# Designing a minibinder against a Pseudomonas SMI1/KNR4 family protein

The target is an SMI1/KNR4 family protein from Pseudomonas.

Target sequence: MDLLETQLSAHLPDSFKRFFLKHNGGVSDKNWWVSGDGYEPIRVKRFKSIARATATDALDTKYIWACYQAMTARQVVPLTILPFATDDGGNFFCFDLVKGGVCYFTTDSYDADLTTAENHFNAYRWLAESFDDFVTGLKDESEVE

Starting binder sequence: SIIMLALTQYIYGVLKAFGYKLGVNKNSSREEVAEKMRKAAKEASKDPRFLERFFGTEEAIDEYAERLAKSDDSVEFLRNQ

Computed backbone of the complex, before any changes:
């Protein structure tokens, strides 16, 4: 975890660090985000993982840092947005490195006729004030029905 | 920092896409750059989506401008636009 913060030149909240140190990737029993704003529920398909500092396979985008490097290098996400999970469609659940909360960042909203900045602006949806609020707010599939 | 520059580039890109002109050049002081950016961001934040995505509150715009004035990389980026 200290390596990830060093690579980002940014602090991550304790709840984020504890979550990924304890649950390094995978699927949660409670994995649905339900908003009250008319958007359809969205499912966390998979949480990404923290790579070990010595891992040579750390370039796999299942790892948070590798995903961040690849997605920012391709300008899919701005440098202020840290993907930590995906939905079924390859859209991201992200930590906002500036505001300190959780957003949803749609990769499927890309429009080639728009600038990168416009696409990033249109892709962003605020979900939760903190990482802890996000993970504790996730619901079981039976609660979505 | 890297995050301050990245935020500034993102905000400026959206401002430019919305038709805002910053009115700075290579001779602009860091204070002038920050003030021009603050004013443009406040005007753009009349759209609540812009305010929510970048700042949350109008007070945060002022805090951003203060940090911008102290960020050499961010000021230089804006001078070159």

Nothing here is measured in the laboratory: structures and binding effects alike are computed predictions.

## 1. E52Q

The starting binder is our first template, the design against which a mutant is judged. Its E52, in helix 3, makes a backbone hydrogen bond to target K99. With E52Q, the binder is predicted to bind more tightly.

Glutamine keeps that bond and also rests against target W126. A neutral amide probably sits more comfortably beside the aromatic ring than a charged carboxylate does. This mutant becomes the template.

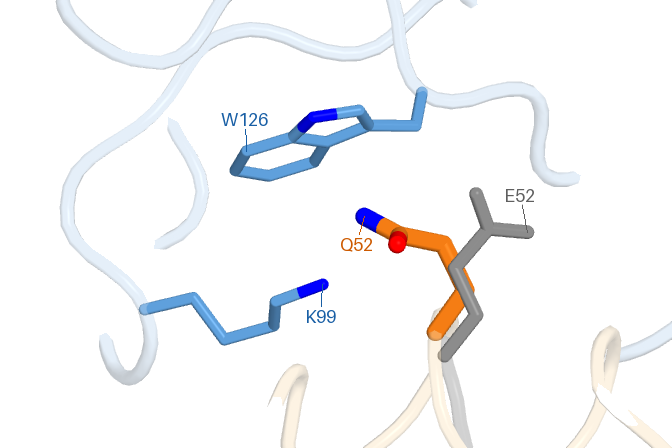
E52Q with target K99 and W126, showing the old side chain in gray, the new one in orange and target residues in blue. The close-ups each come from a single predicted structure, whose polar contacts are dashed; the text follows the consensus of the predictions, so the two can differ.

## 2. G13T

Binder G13, in helix 1, only grazes target A117. Consider threonine here, which is expected to worsen binding greatly.

No reliable bound arrangement emerges. Glycine has no side chain, so a plausible reading is that a branched residue cannot fit where the helix approaches the target. We keep glycine.

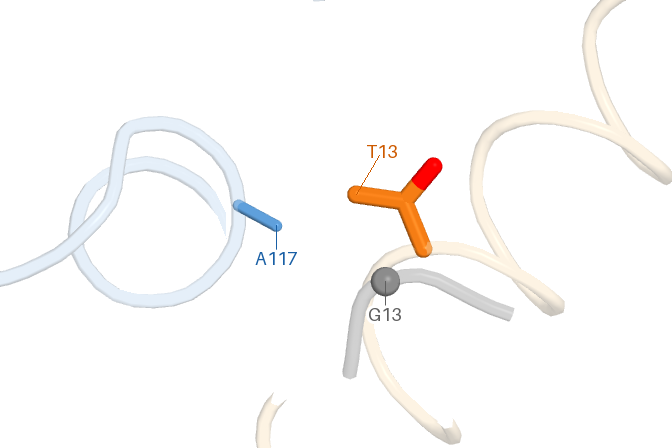
G13T beside target A117.

## 3. E59K

This change reverses the charge of binder E59, a helix 4 residue with no lasting target contact. In the prediction, the E59K mutant looks like neither a better nor a worse binder than the template.

Lysine finds no partner either, which suggests that charge matters little this far from the interface. The template stays.

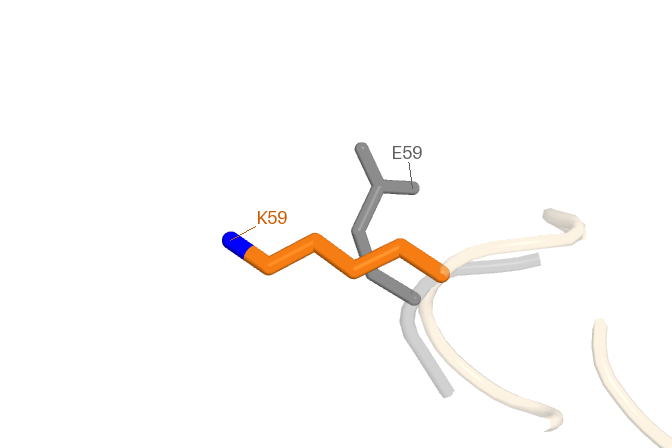
E59K, with no target residue near enough to draw.

## 4. F50I

Binder F50, in helix 3, lies against F121 on a target helix. The computed result for F50I is weaker binding.

Isoleucine still reaches F121, so touching is evidently not enough. Its smaller, branched side chain probably covers the target ring less well than phenylalanine does. F50 stays.

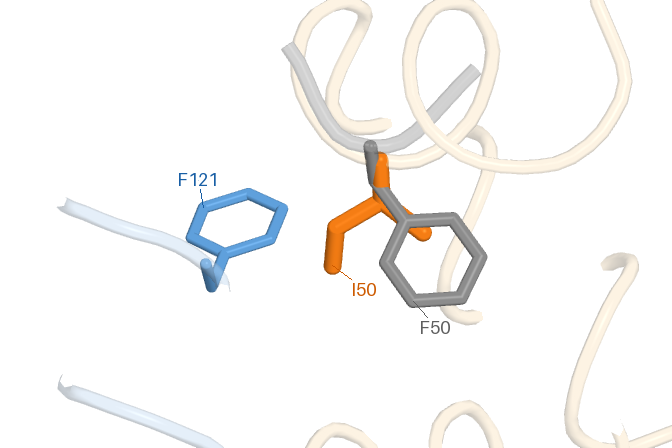
F50I beside target F121.

## 5. F54Q

One turn along helix 3, binder F54 also presses on target F121. With F54Q, the modelled binder holds the target far less tightly.

The mutant has no convincing placement on the target. Replacing a hydrophobic ring with a polar amide likely disrupts the nonpolar cluster around F121, and the change is dropped.

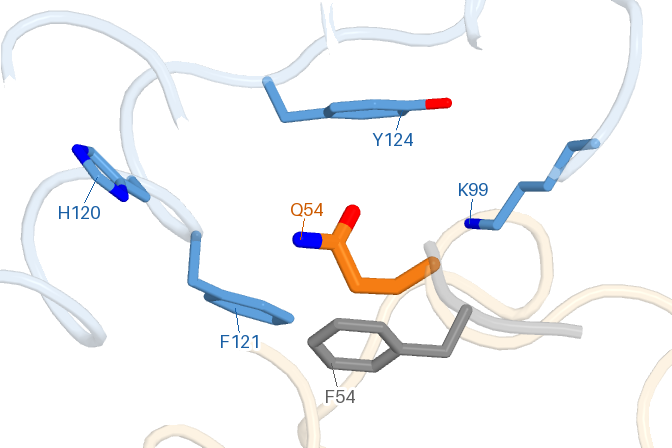
F54Q with target K99, H120, F121 and Y124.

## 6. F54Y

Tyrosine retains the ring with which binder F54 meets target F121 and adds a hydroxyl. Consider this modest change, which is predicted to worsen binding sharply.

The complex is too uncertain for us to read its contacts. The hydroxyl may lack room, or may be buried without a hydrogen-bonding partner. We keep phenylalanine.

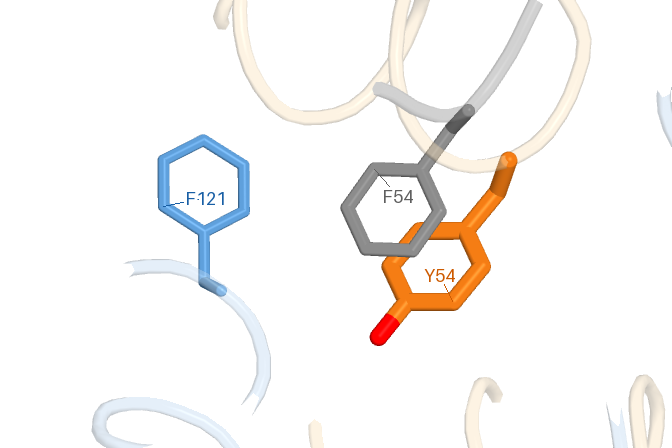
F54Y beside target F121.

## 7. I3V

Binder I3, early in helix 1, lightly brushes target Y68, L79, T80, L97 and V98. The I3V mutant is predicted to be a far worse binder than the template.

It settles into no dependable binding position. Such light contacts do not readily explain so large an effect, although isoleucine's extra carbon may help seat the helix. I3 stays.

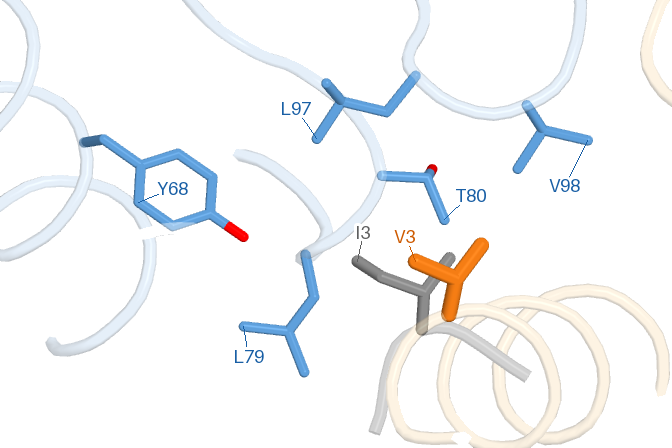
I3V among target Y68, L79, T80, L97 and V98.

## 8. R53A

In the current template, R53 of helix 3 forms a salt bridge with target D96 and lies along target F121 and Y124. For R53A, the computation gives weaker binding.

Alanine still touches both rings but cannot pair with D96. The loss could reflect the missing charge, the smaller packing surface or both. We keep arginine.

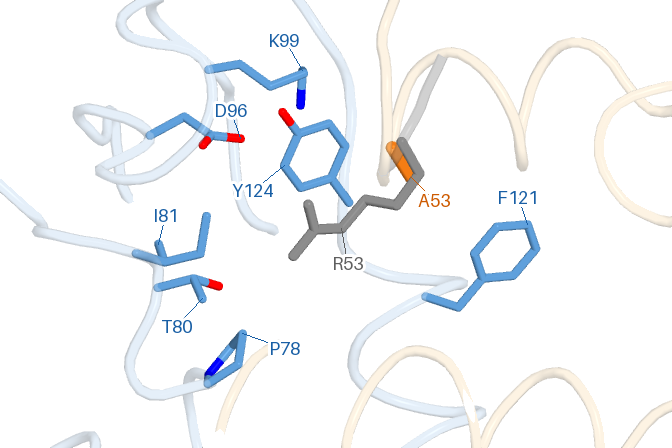
R53A with nearby target residues, including D96, F121 and Y124.

## 9. Y10E

Binder Y10, in helix 1, contacts target P78, A117 and H120, and hydrogen-bonds to the backbone of target H120 and F121. With Y10E, the binder is predicted to bind much more tightly.

Glutamate keeps the P78 contact and trades the others for packing and a hydrogen bond with target T80. A shorter polar side chain may suit this target loop, where threonine can donate a hydrogen bond to a carboxylate. The new template carries both E52Q and Y10E.

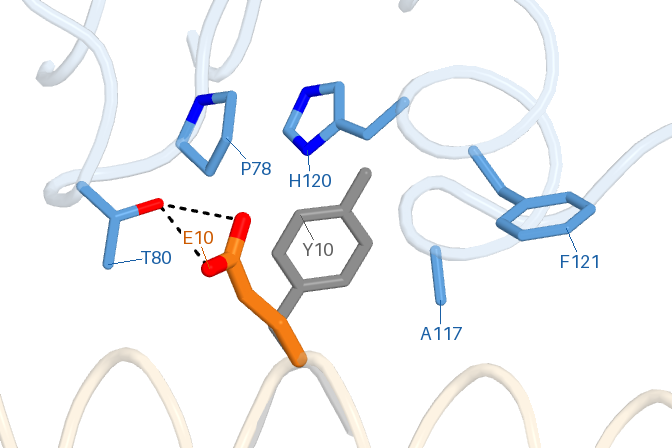
Y10E with target P78, T80, A117, H120 and F121.

## 10. R67A

Binder R67 sits in helix 4 and has no persistent contact with the target. Consider R67A, which is expected to leave binding much as it is.

Alanine is equally out of reach, so the long charged side chain probably contributes little to the interface. The change is not carried forward.

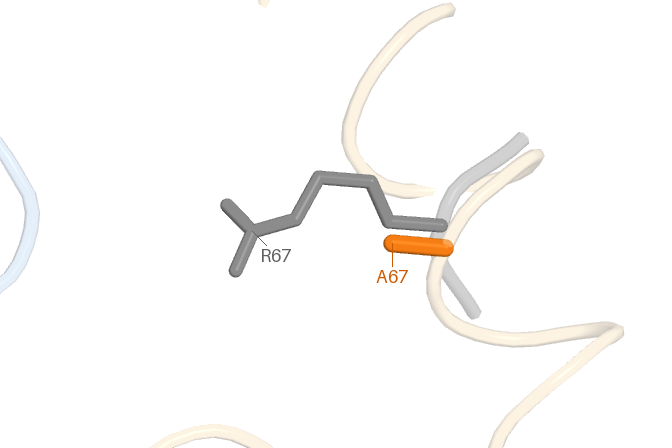
R67A, with no target residue close enough to show.

## 11. R49M

Binder R49, in helix 3, leans on target F121. As modelled, the R49M mutant looks about as good a binder as the template.

Methionine only skims F121. Since the contact fades without an evident cost, it is probably a minor part of the packing around that ring. The template keeps R49.

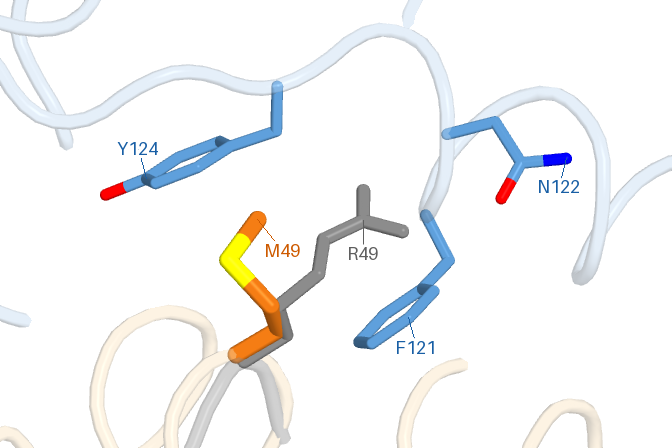
R49M with target F121, N122 and Y124.

## 12. A69P

Binder A69, in helix 4, makes no stable contact with the target. Computed binding for A69P is essentially unaltered.

Proline makes no contact either. It usually strains a helix because it lacks a backbone amide hydrogen, so this result should not be read as evidence that the fold is equally stable. We keep alanine.

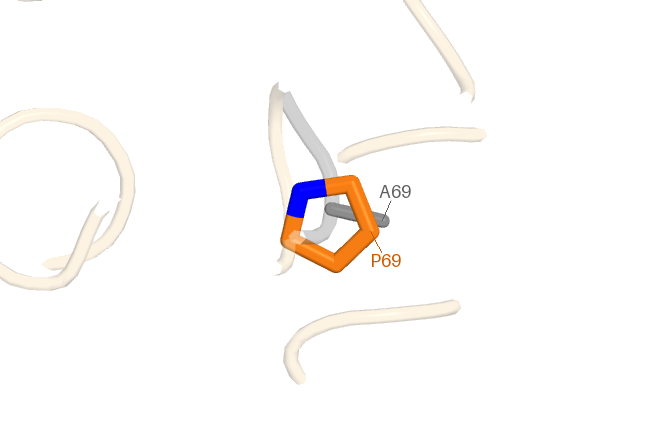
A69P, with no target residue within drawing range.

## 13. A17D

Binder A17, in helix 1, sits against target E118. With A17D, the binder is expected to bind less tightly.

Aspartate touches target T115 and hydrogen-bonds to it, but also holds a negative charge against E118. Meanwhile, binder V14 loses its contact with target A117. Repulsion and disturbed packing likely outweigh the new bond, and A17 stays.

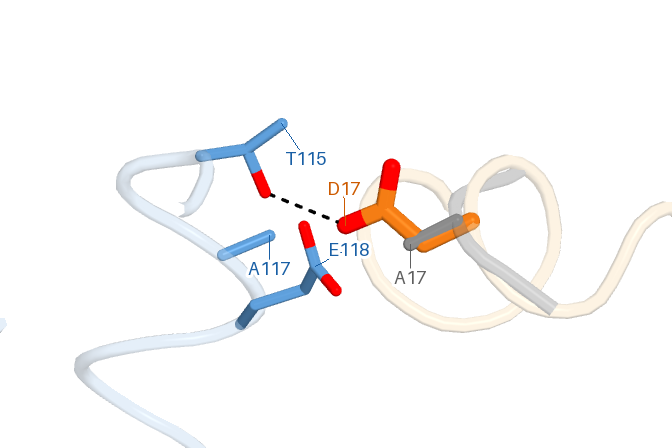
A17D with target T115, A117 and E118.

## 14. R49E

We return to binder R49 and its contact with target F121, now reversing the charge. Consider R49E, which leaves predicted binding about the same.

Like methionine, glutamate hardly reaches F121. Positive, neutral and negative side chains fare alike, suggesting that this position is permissive. The template is unchanged.

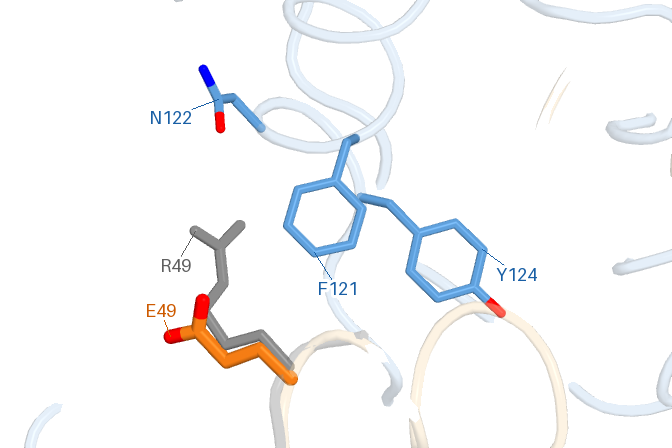
R49E with target F121, N122 and Y124.

## 15. F18L

Binder F18 meets target F121 from helix 1. The F18L mutant is predicted to bind neither better nor worse than the template.

Leucine has no sustained target contact, so the F18 ring seems dispensable for binding. Compare F50, where a smaller side chain carries a predicted cost: neighbors of the same target residue need not matter equally. F18 remains.

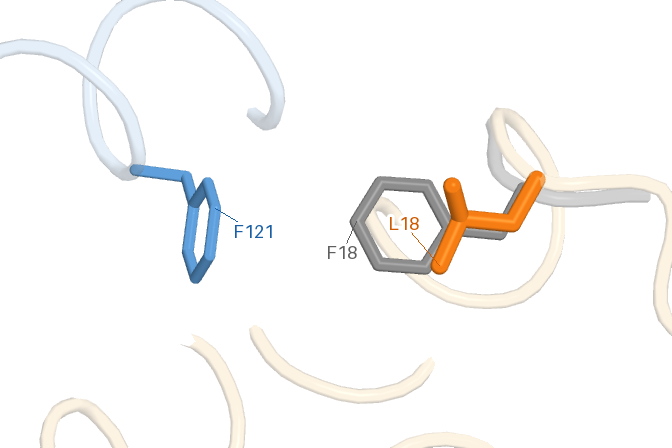
F18L beside target F121.

## 16. F54Y on the template carrying E10

Binder F54 still rests on target F121, and tyrosine is now tried with Y10E in place. The computation gives weaker binding for F54Y.

This time the complex is interpretable, with Y54 against F121, and the penalty is milder than before. The improved template may better withstand an awkward hydroxyl, but we again keep phenylalanine.

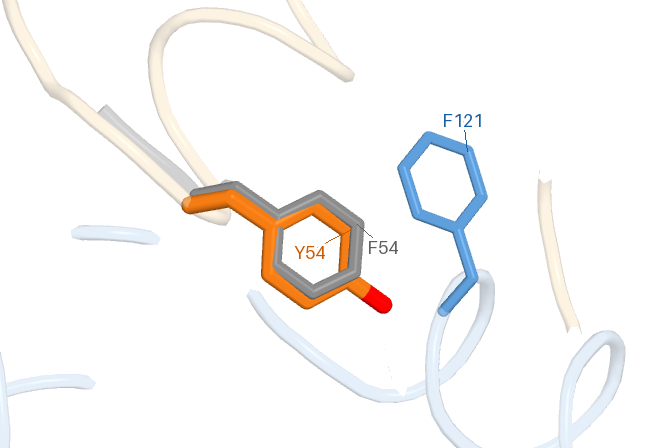
F54Y shown with target F121.

## 17. F54Q on the template carrying E10

Glutamine is also retried in place of the binder ring that meets target F121. With F54Q, predicted binding is far weaker.

Once more, no trustworthy bound arrangement appears. Both substitutions lose on both templates, which suggests that position 54 needs a ring and prefers one without a polar tip. F54 stays.

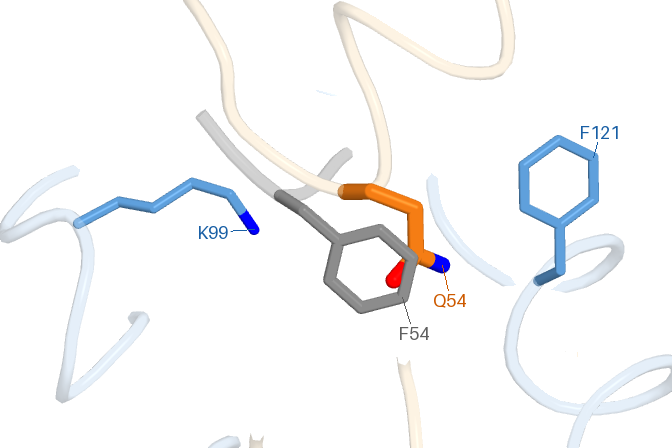
F54Q with target K99 and F121.

## 18. R53I

In this template, binder R53 lies along target F121 and Y124 without the earlier salt bridge. Consider R53I, which is expected to make little difference to binding.

Isoleucine keeps both ring contacts and adds a backbone hydrogen bond to target K99. Binder E10 moves its packing and hydrogen bond from target T80 to H120, while binder R49 leaves F121 and bonds to the backbone of Y124. These gains and losses may roughly cancel. The change is not adopted.

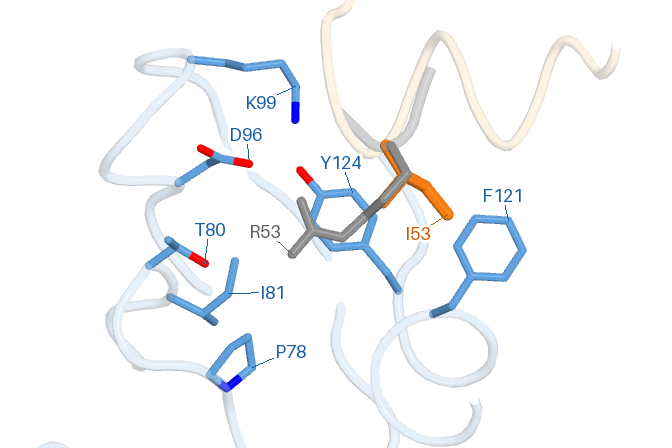
R53I with nearby target residues, including T80, K99, F121 and Y124.

## 19. R53L

Leucine, an isomer of isoleucine, now replaces binder R53 against target F121 and Y124. In the prediction, the R53L mutant looks like a far worse binder than the template.

Leucine also touches both rings and makes the backbone bond to target K99, and binder E10 again leaves target T80 to hydrogen-bond with H120. Here, however, binder F54 loses its contact with F121. Because isoleucine is tolerated, lost charge alone is an unlikely cause, and leucine's shape may instead displace the F54 ring. We keep arginine.

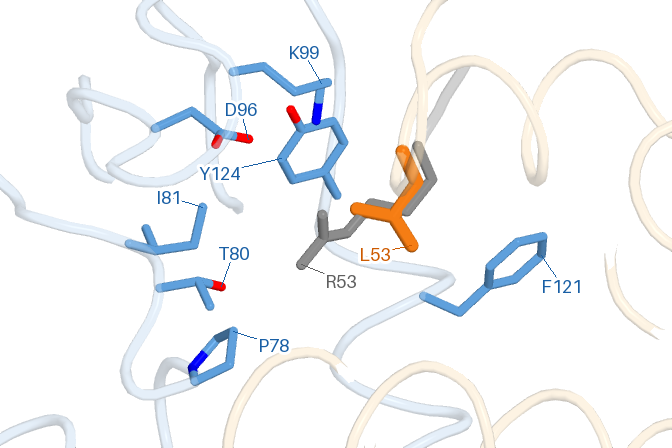
R53L with nearby target residues, including T80, K99, F121 and Y124.

## What this target wants from a binder

The best design carries E52Q and Y10E. It has a confidently modelled interface and is predicted to bind far better than the starting binder.

Final binder sequence: SIIMLALTQEIYGVLKAFGYKLGVNKNSSREEVAEKMRKAAKEASKDPRFLQRFFGTEEAIDEYAERLAKSDDSVEFLRNQ

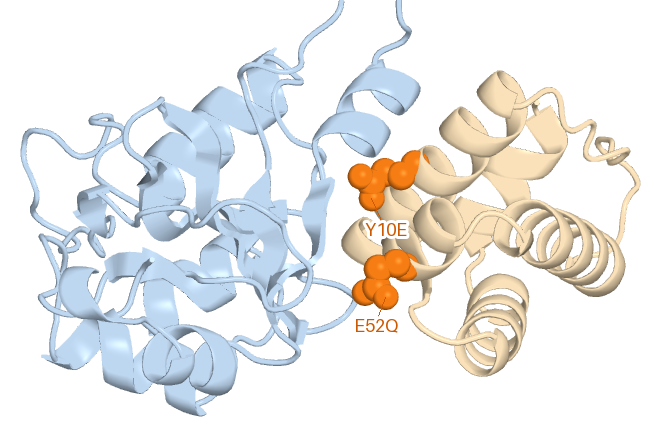
The final complex, with the target in pale blue, the binder in pale orange and the changed side chains, E10 and Q52, as orange spheres.

The predictions favor a binder whose helices 1 and 3 surround target F121 with closely fitted hydrophobic side chains. Phenylalanine is preferred at binder position 50 and especially at 54, whereas positions 18 and 49 are more forgiving. At binder position 53, arginine or isoleucine serves against target F121 and Y124, while alanine and particularly leucine are disfavored.

Around this core, the predictions favor glutamate at binder position 10, hydrogen-bonded to target T80, and neutral glutamine at 52, beside target W126. They also favor keeping binder I3 and G13, despite their faint contacts. Binder A6, L7 and V14 supply further nonpolar packing, although no mutant tests them.

The changes to avoid, on these predictions, are polar groups at binder position 54, a branched side chain at 13, a shorter one at 3 and a negative charge at 17, next to target E118. The helix 4 positions tried, 59, 67 and 69, lie away from the target and offer no predicted gain.